# Designing a nanobody against a Bacillus DUF6941 family protein

The target, a DUF6941 family protein from Bacillus: MPRISSFMYCAIDDEGNNEMTTSINPDYIPGNYTFYSTFSIVDLKADRSYLLRLEFKDPNEEQVFITEDQKLESPVEDKVKKKHVGVLVNFEYKNVPLKQEGLYTTAVYVDNELIGDFTIPVYKGREDNE

The starting nanobody, numbered sequentially: QVQLVESGGGLVQAGGSLRLSCAASGFTFSVYDMYWYRQAPGKEREWVAAINSGGSSTRYADSVKGRFTISRDNAKNTVYLQMNSLKPEDTAVYYCNVNMYGWNGDLKEYWGQGTQVTVSA

A model of the two together, with the target as the first chain:
Amino acid sequence: MPRISSFMYCAIDDEGNNEMTTSINPDYIPGNYTFYSTFSIVDLKADRSYLLRLEFKDPNEEQVFITEDQKLESPVEDKVKKKHVGVLVNFEYKNVPLKQEGLYTTAVYVDNELIGDFTIPVYKGREDNE
Amino acid sequence: QVQLVESGGGLVQAGGSLRLSCAASGFTFSVYDMYWYRQAPGKEREWVAAINSGGSSTRYADSVKGRFTISRDNAKNTVYLQMNSLKPEDTAVYYCNVNMYGWNGDLKEYWGQGTQVTVSA
């Protein structure tokens, strides 16, 4: 059974670098914002394919978006050498509507089975610029 | 391949009722929110109703609230729009819609071909 061995959220900081973050702090809410996650899925059988899907939910557990299914297959070379493989996924939350403050969740599904969910707090940032 | 096929449209007198169906295929229907839109001649397409993936939450445009009911049957991969107390202003092509987020960051909008509803005075 595949599992997630690591998950982190990333965002572009004030210097333009994409860094690990523990929160998303937009200048105003509601608004559309871009941020990122990276995660690893491990213990995939090399000789089969899987379907990967992400669902992003707001603090009321309402769907903000859900991806199409993405097929995961091992490269041919890995199929010959290994029985189990892993994949590193980088995902861009592109122009995502954040309509309220609170705890948002990414749910990760493989073959329609939830294998993990991961929280990111979203709170309006304050510009200390006067 | 994502497919949405609407049916159940037709000609009806004002005050009458119609039930629209949208048959879905090519995706895991039960995990996606579903939407109805309509487009009257010479007008922009407008949102009519929404239902969440589990069917527990519904929303309606003000112009149809109290007259239209969205529902879904996840076992049949079908979403419905029950339209009661129809008015000539409800005359439009009705579209079923689902949206998916692409892995390249693109929003992918899927639409059916539409079904014509005509309400005569």

All structures and binding effects here are computed, so however plausible they look, they remain unmeasured predictions.

## Round 1: Thr28 to Lys, Gly102 to Tyr, Gly105 to Trp

Changing the nanobody's Thr28 to Lys, Gly102 to Tyr and Gly105 to Trp is predicted to diminish binding sharply. Thr28, in the CDR1 loop, only grazes the target's Arg53, Asp69 and Asn112. In CDR3, Gly102 lies near target Glu68 and Phe91, and Gly105 near Lys94.

The variant has no reliable placement on the target. Large rings may crowd the loop, but no single substitution can be blamed. The starting design remains the template.

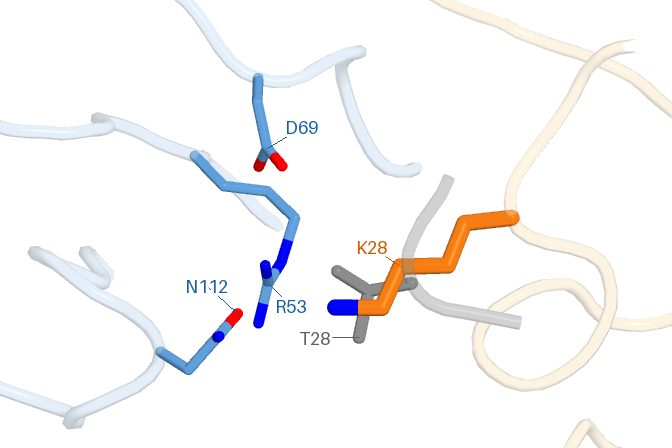
Thr28 to Lys beside Arg53, Asp69 and Asn112, with the old side chain gray, the new one orange and target residues blue. These views use one predicted model apiece and draw its polar contacts as dashes; the text goes by what most predictions agree on, which may be fewer bonds.

## Round 2: Gly105 to Pro

With Gly105 changed to Pro, the nanobody is far less likely to bind, by the model. Glycine only brushes the target's Lys94, yet replacing it leaves the binding position uncertain. Proline restricts the backbone, so CDR3 may need a shape here that glycine adopts more easily. The template stays.

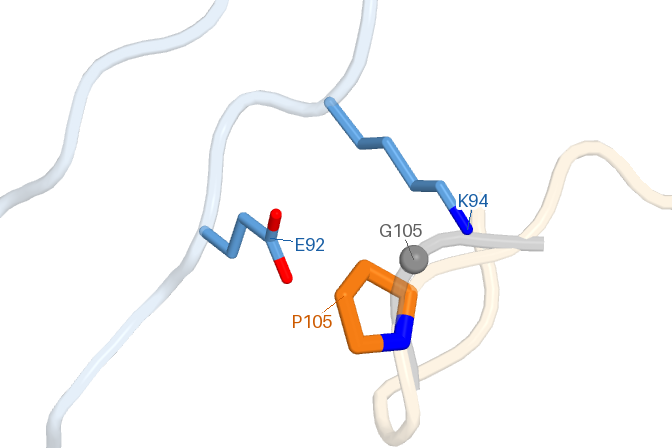
Gly105 to Pro, with target Glu92 and Lys94.

## Round 3: Trp103 to Asn

For Trp103 to Asn, the predicted effect is strongly negative. This CDR3 tryptophan rests against the target's Leu52, Arg53, Leu54, Thr67, Glu68, Gln70 and Phe91, and hydrogen-bonds to the Glu68 backbone. Asparagine keeps only the Gln70 contact.

The nanobody's Asp106 gains a salt bridge to target Lys94, while its Tyr101 stops packing against that lysine. A small polar amide probably suits the leucines and phenylalanine of this patch poorly, and it is not kept.

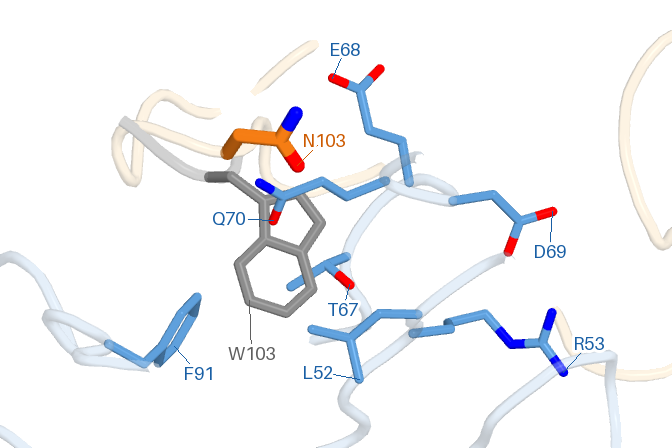
Trp103 to Asn among target residues including Leu52, Gln70 and Phe91.

## Round 4: Val31 to Leu, Tyr32 to Trp, Tyr101 to Asn

Together, Val31 to Leu, Tyr32 to Trp and Tyr101 to Asn are predicted to be very harmful. In the template, CDR1's Val31 and Tyr32 both lean on the target's Arg53 and Ile66. Val31 also makes a backbone hydrogen bond to Gln63, and Tyr32 bonds to the Thr67 backbone.

CDR3's Tyr101 lies against target Phe65, Thr67, Phe91 and Lys94. It pairs backbone to backbone with Ile66 and Glu68, and bonds to the Lys94 backbone. With both loops altered, no dependable complex emerges, and all three substitutions are dropped.

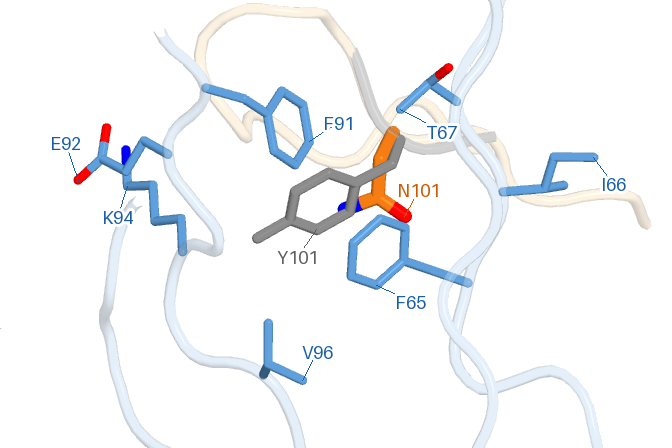
Tyr101 to Asn, with target residues including Phe65, Phe91 and Lys94.

## Round 5: Gly105 to Phe

Gly105 to Phe is predicted to diminish binding. Where glycine hardly meets the target, the ring reaches its Phe65, Phe91, Lys94 and Val96. However, the nanobody's Tyr101 loses its packing on Thr67 and Phe91, and its Asp33 loses Gln63. The new contacts seem to come at the expense of the existing fit, so the template keeps glycine.

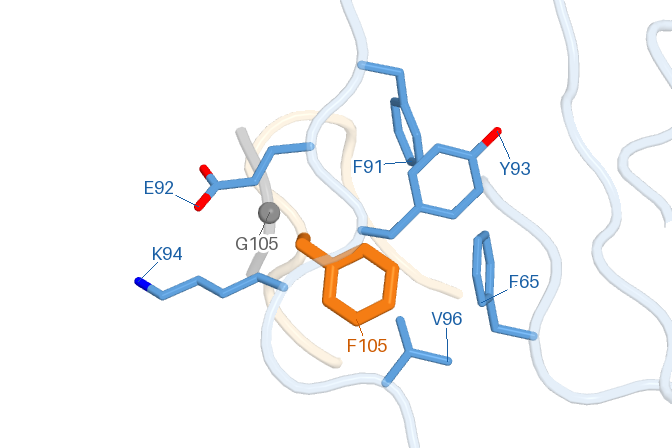
Gly105 to Phe near target Phe65, Phe91, Lys94 and Val96.

## Round 6: Trp103 to Gly

Trp103 to Gly makes binding much less likely, by the model. The side chain that covered the target's Leu52, Leu54 and Phe91 is gone, and no convincing arrangement remains. As with asparagine, lost hydrophobic cover is a likely cause. The template is unchanged.

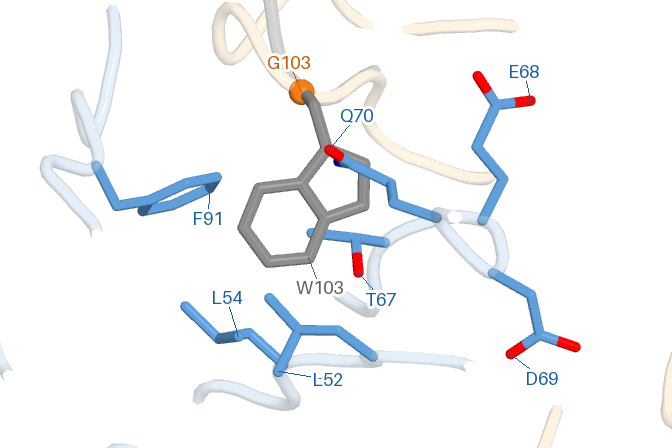
Trp103 to Gly, facing target residues including Leu52, Leu54 and Phe91.

## Round 7: Asn99 to Lys, Tyr101 to Arg, Trp103 to Phe

The predicted effect of combining Asn99 to Lys, Tyr101 to Arg and Trp103 to Phe in CDR3 is positive. Lys99, like the asparagine, only skims the target's Ile66. Arg101 gives up packing on Phe91 and Lys94, but still lies against Phe65 and Thr67 and preserves the hydrogen bonds to the Ile66, Glu68 and Lys94 backbones.

Phe103 lets go of target Arg53 and Glu68 while retaining Leu52, Leu54, Thr67, Gln70 and Phe91. Elsewhere, the nanobody's Asp106 gains a salt bridge to Lys94, and its Asp33 slips away from Gln63. Added positive charge may suit this acidic target, though the credit cannot be divided. All three substitutions enter the template.

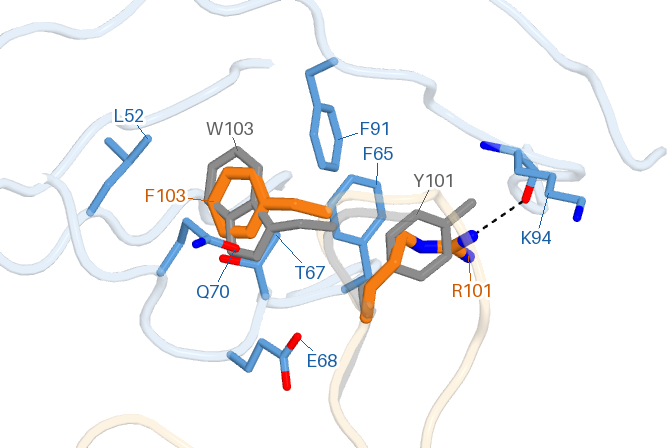
Tyr101 to Arg and Trp103 to Phe, with target residues including Leu52, Phe65, Phe91 and Lys94.

## Round 8: Val31 to Lys, Asp33 to Tyr, Phe103 to His

Val31 to Lys, Asp33 to Tyr and Phe103 to His have a strongly negative predicted effect. Before the change, Val31 sits against the target's Arg53 and Ile66, CDR1's Asp33 grazes Gln63, and Phe103 covers the hydrophobic patch. Afterwards, the model cannot settle on a complex. Lysine near Arg53 and polar histidine near the leucines are both suspects. The round 7 template stands.

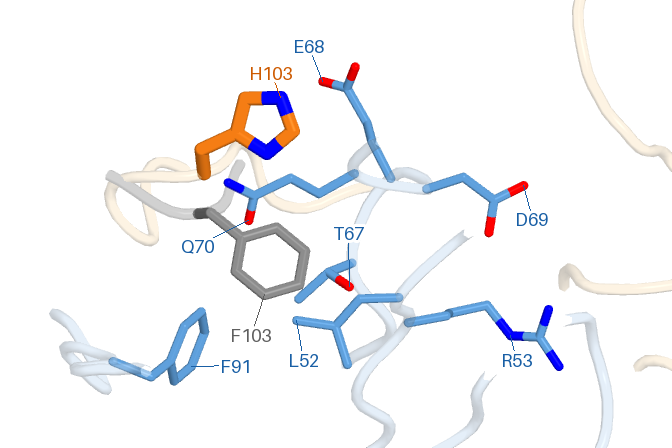
Phe103 to His, with target residues including Leu52, Gln70 and Phe91.

## Round 9: Asp106 to Phe

Changing CDR3's Asp106 to Phe is predicted to be harmful. The salt bridge with the target's Lys94 gives way to simple packing against the same lysine. A ring apparently cannot make up for the lost charge pairing, so aspartate stays.

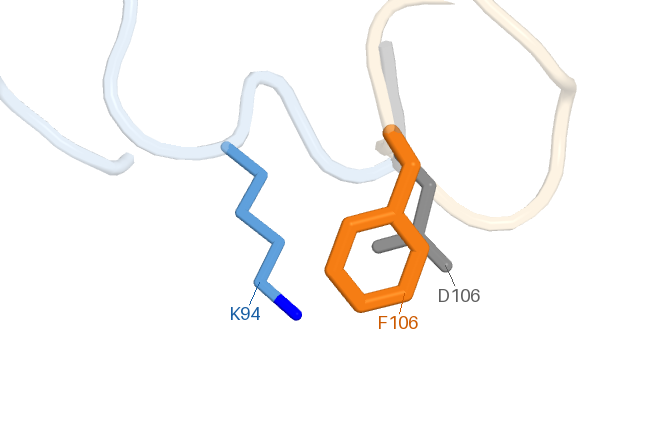
Asp106 to Phe beside target Lys94.

## Round 10: Tyr32 to Lys, Met100 to His, Tyr110 to Lys

A variant with Tyr32 to Lys, Met100 to His and Tyr110 to Lys is far less likely to bind, by the model. In this template, Tyr32 rests on the target's Ile66 and Thr67 and bonds to the Thr67 backbone. In CDR3, Met100 lies against target Glu68, which Tyr110 just brushes.

The variant cannot be placed with confidence and is set aside. Extra positive charge near Glu68 is evidently no guarantee of a better prediction.

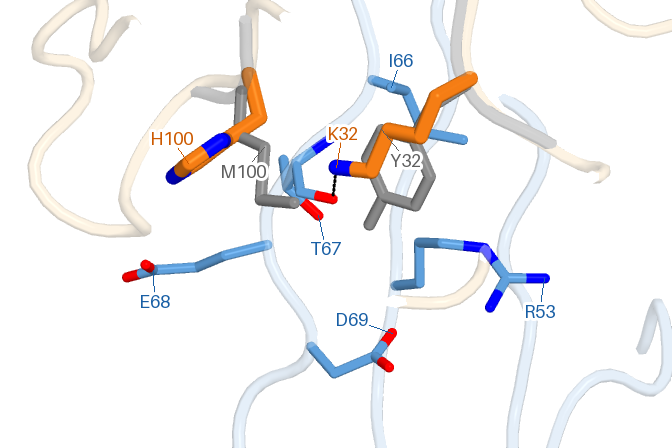
Tyr32 to Lys and Met100 to His, with target residues including Ile66, Thr67 and Glu68.

## Round 11: Phe103 to Leu

Phe103 to Leu is predicted to boost binding. Leucine stays against the target's Thr67 and Gln70 but no longer packs on Leu52, Leu54 or Phe91, while the nanobody's Asp33 regains Gln63.

These contacts do not readily explain the gain. Given the results for asparagine and glycine, a compact side chain that is still hydrophobic may let the loop settle best. Leu103 joins the template.

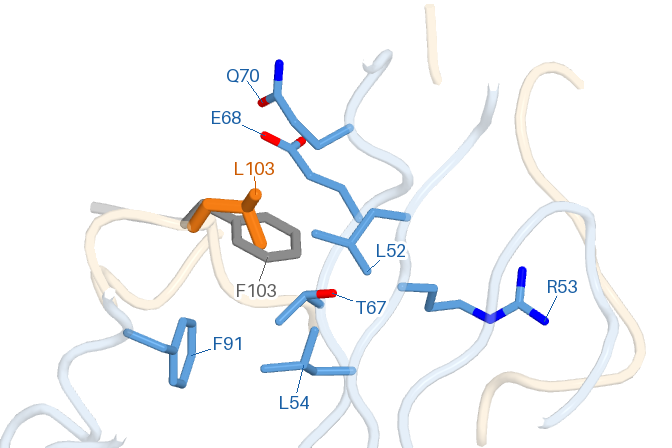
Phe103 to Leu, with target residues including Leu52, Thr67, Gln70 and Phe91.

## Round 12: Tyr32 to Met, Gly102 to Phe, Asp106 to Met

Tyr32 to Met, Gly102 to Phe and Asp106 to Met are jointly predicted to be very harmful. The methionines lack the groups that bonded to the target's Thr67 backbone and paired with its Lys94. Phenylalanine adds bulk where glycine skirted Thr67, Glu68 and Phe91. Any of these could explain why no credible complex forms, and none is kept.

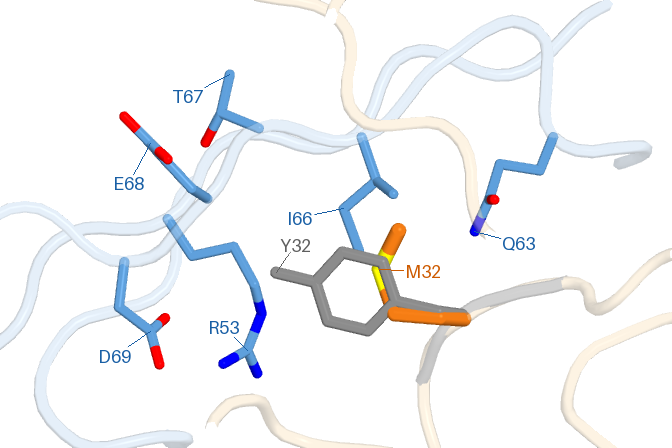
Tyr32 to Met laid onto the earlier design's pose, near target Arg53, Ile66 and Thr67.

## Round 13: Tyr32 to Arg, Gly102 to Asp, Gly105 to Ala

For Tyr32 to Arg, Gly102 to Asp and Gly105 to Ala, the model predicts greatly diminished binding. Tyr32 had leaned on the target's Arg53, Gly102 had grazed Glu68, and Gly105 had brushed Phe91, Glu92 and Lys94. The variant's position is unresolved, perhaps because Arg32 and Asp102 each face a like charge, or because CDR3 loses flexibility. The template holds.

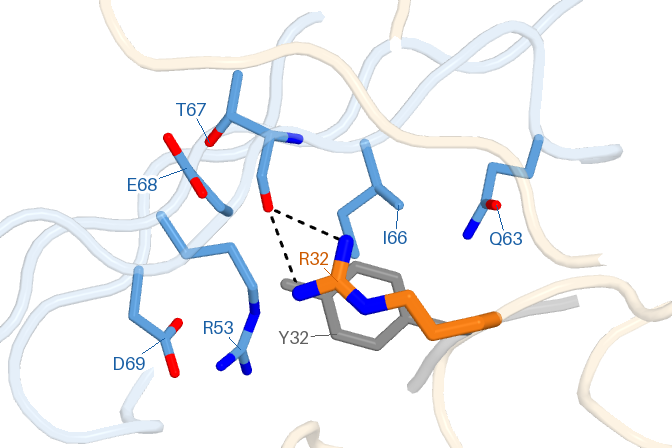
Tyr32 to Arg, with target residues including Arg53, Ile66 and Thr67.

## Round 14: Arg101 to Phe, Asn104 to Ser, Leu107 to Tyr

With Arg101 to Phe, Asn104 to Ser and Leu107 to Tyr, the predicted effect is strongly negative. Arg101 and Asn104 both hydrogen-bond to the target's Lys94, while Leu107 has no lasting target contact. No trustworthy complex is found for this altered CDR3, and the cause cannot be isolated. The substitutions are discarded.

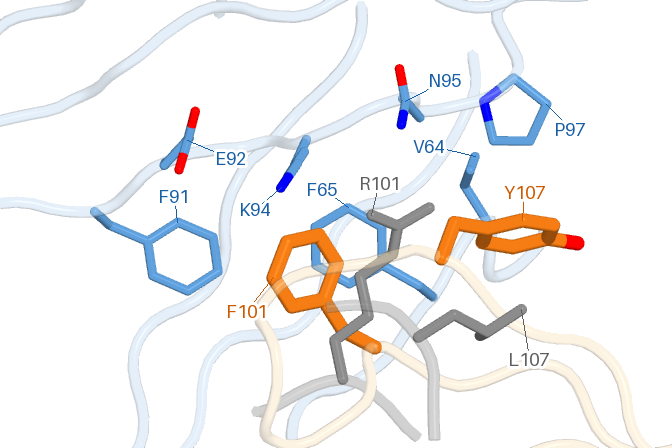
Arg101 to Phe and Leu107 to Tyr, with target residues including Phe65, Phe91 and Lys94.

## Round 15: Val31 to Asp, Tyr32 to Met, Lys99 to Trp

Val31 to Asp, Tyr32 to Met and Lys99 to Trp leave the nanobody much less likely to bind, by the model. All three original residues meet the target's Ile66, though Lys99 does so only lightly. Disturbed packing around that hydrophobic side chain may be why the variant finds no clear placement. The template is retained.

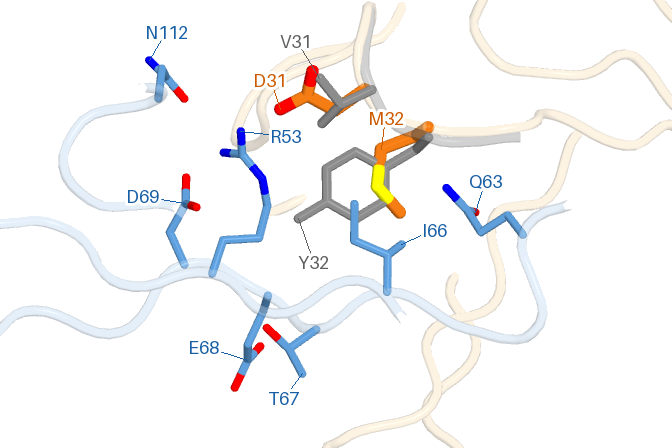
Tyr32 to Met and Val31 to Asp laid onto the earlier design's pose, near target Arg53, Gln63 and Ile66.

## What the predictions favor

The best design is the round 11 template, carrying Lys99, Arg101 and Leu103. It is predicted to be far more likely to bind than the start, with a confidently modelled interface.

Its sequence: QVQLVESGGGLVQAGGSLRLSCAASGFTFSVYDMYWYRQAPGKEREWVAAINSGGSSTRYADSVKGRFTISRDNAKNTVYLQMNSLKPEDTAVYYCNVKMRGLNGDLKEYWGQGTQVTVSA

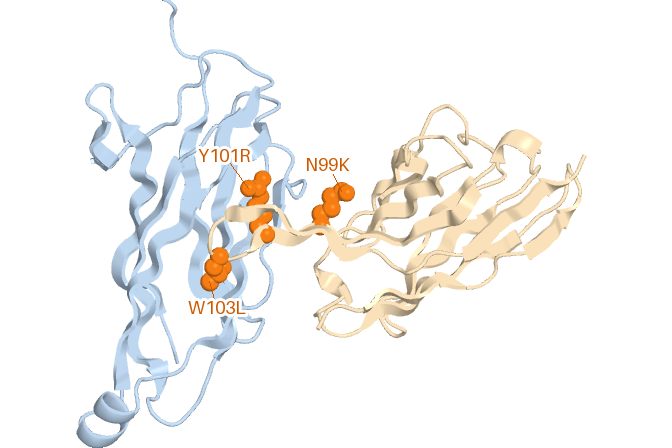
The final complex, with the target pale blue, the nanobody pale orange and side chains that differ from the start as orange spheres.

The modelled interface centers on the target's Phe65 to Glu68 stretch and Lys94. Nanobody position 101 pairs with the backbone there, with arginine in the best design. At 103, the predictions favor a hydrophobic side chain, with leucine ahead of phenylalanine, and disfavor asparagine and glycine.

Around this core, the favored design pairs Asp106 with target Lys94, which Asn104 also hydrogen-bonds, and sets Lys108 and Met100 against Glu68. Val31 and Tyr32 cover the target's Arg53 and Ile66, with Asp33 on Gln63.

The predictions argue against proline or phenylalanine in place of Gly105, and against trading Asp106's charge for a ring. Val31, Tyr32 and Gly102 also look worth keeping, although they were only ever changed alongside other residues.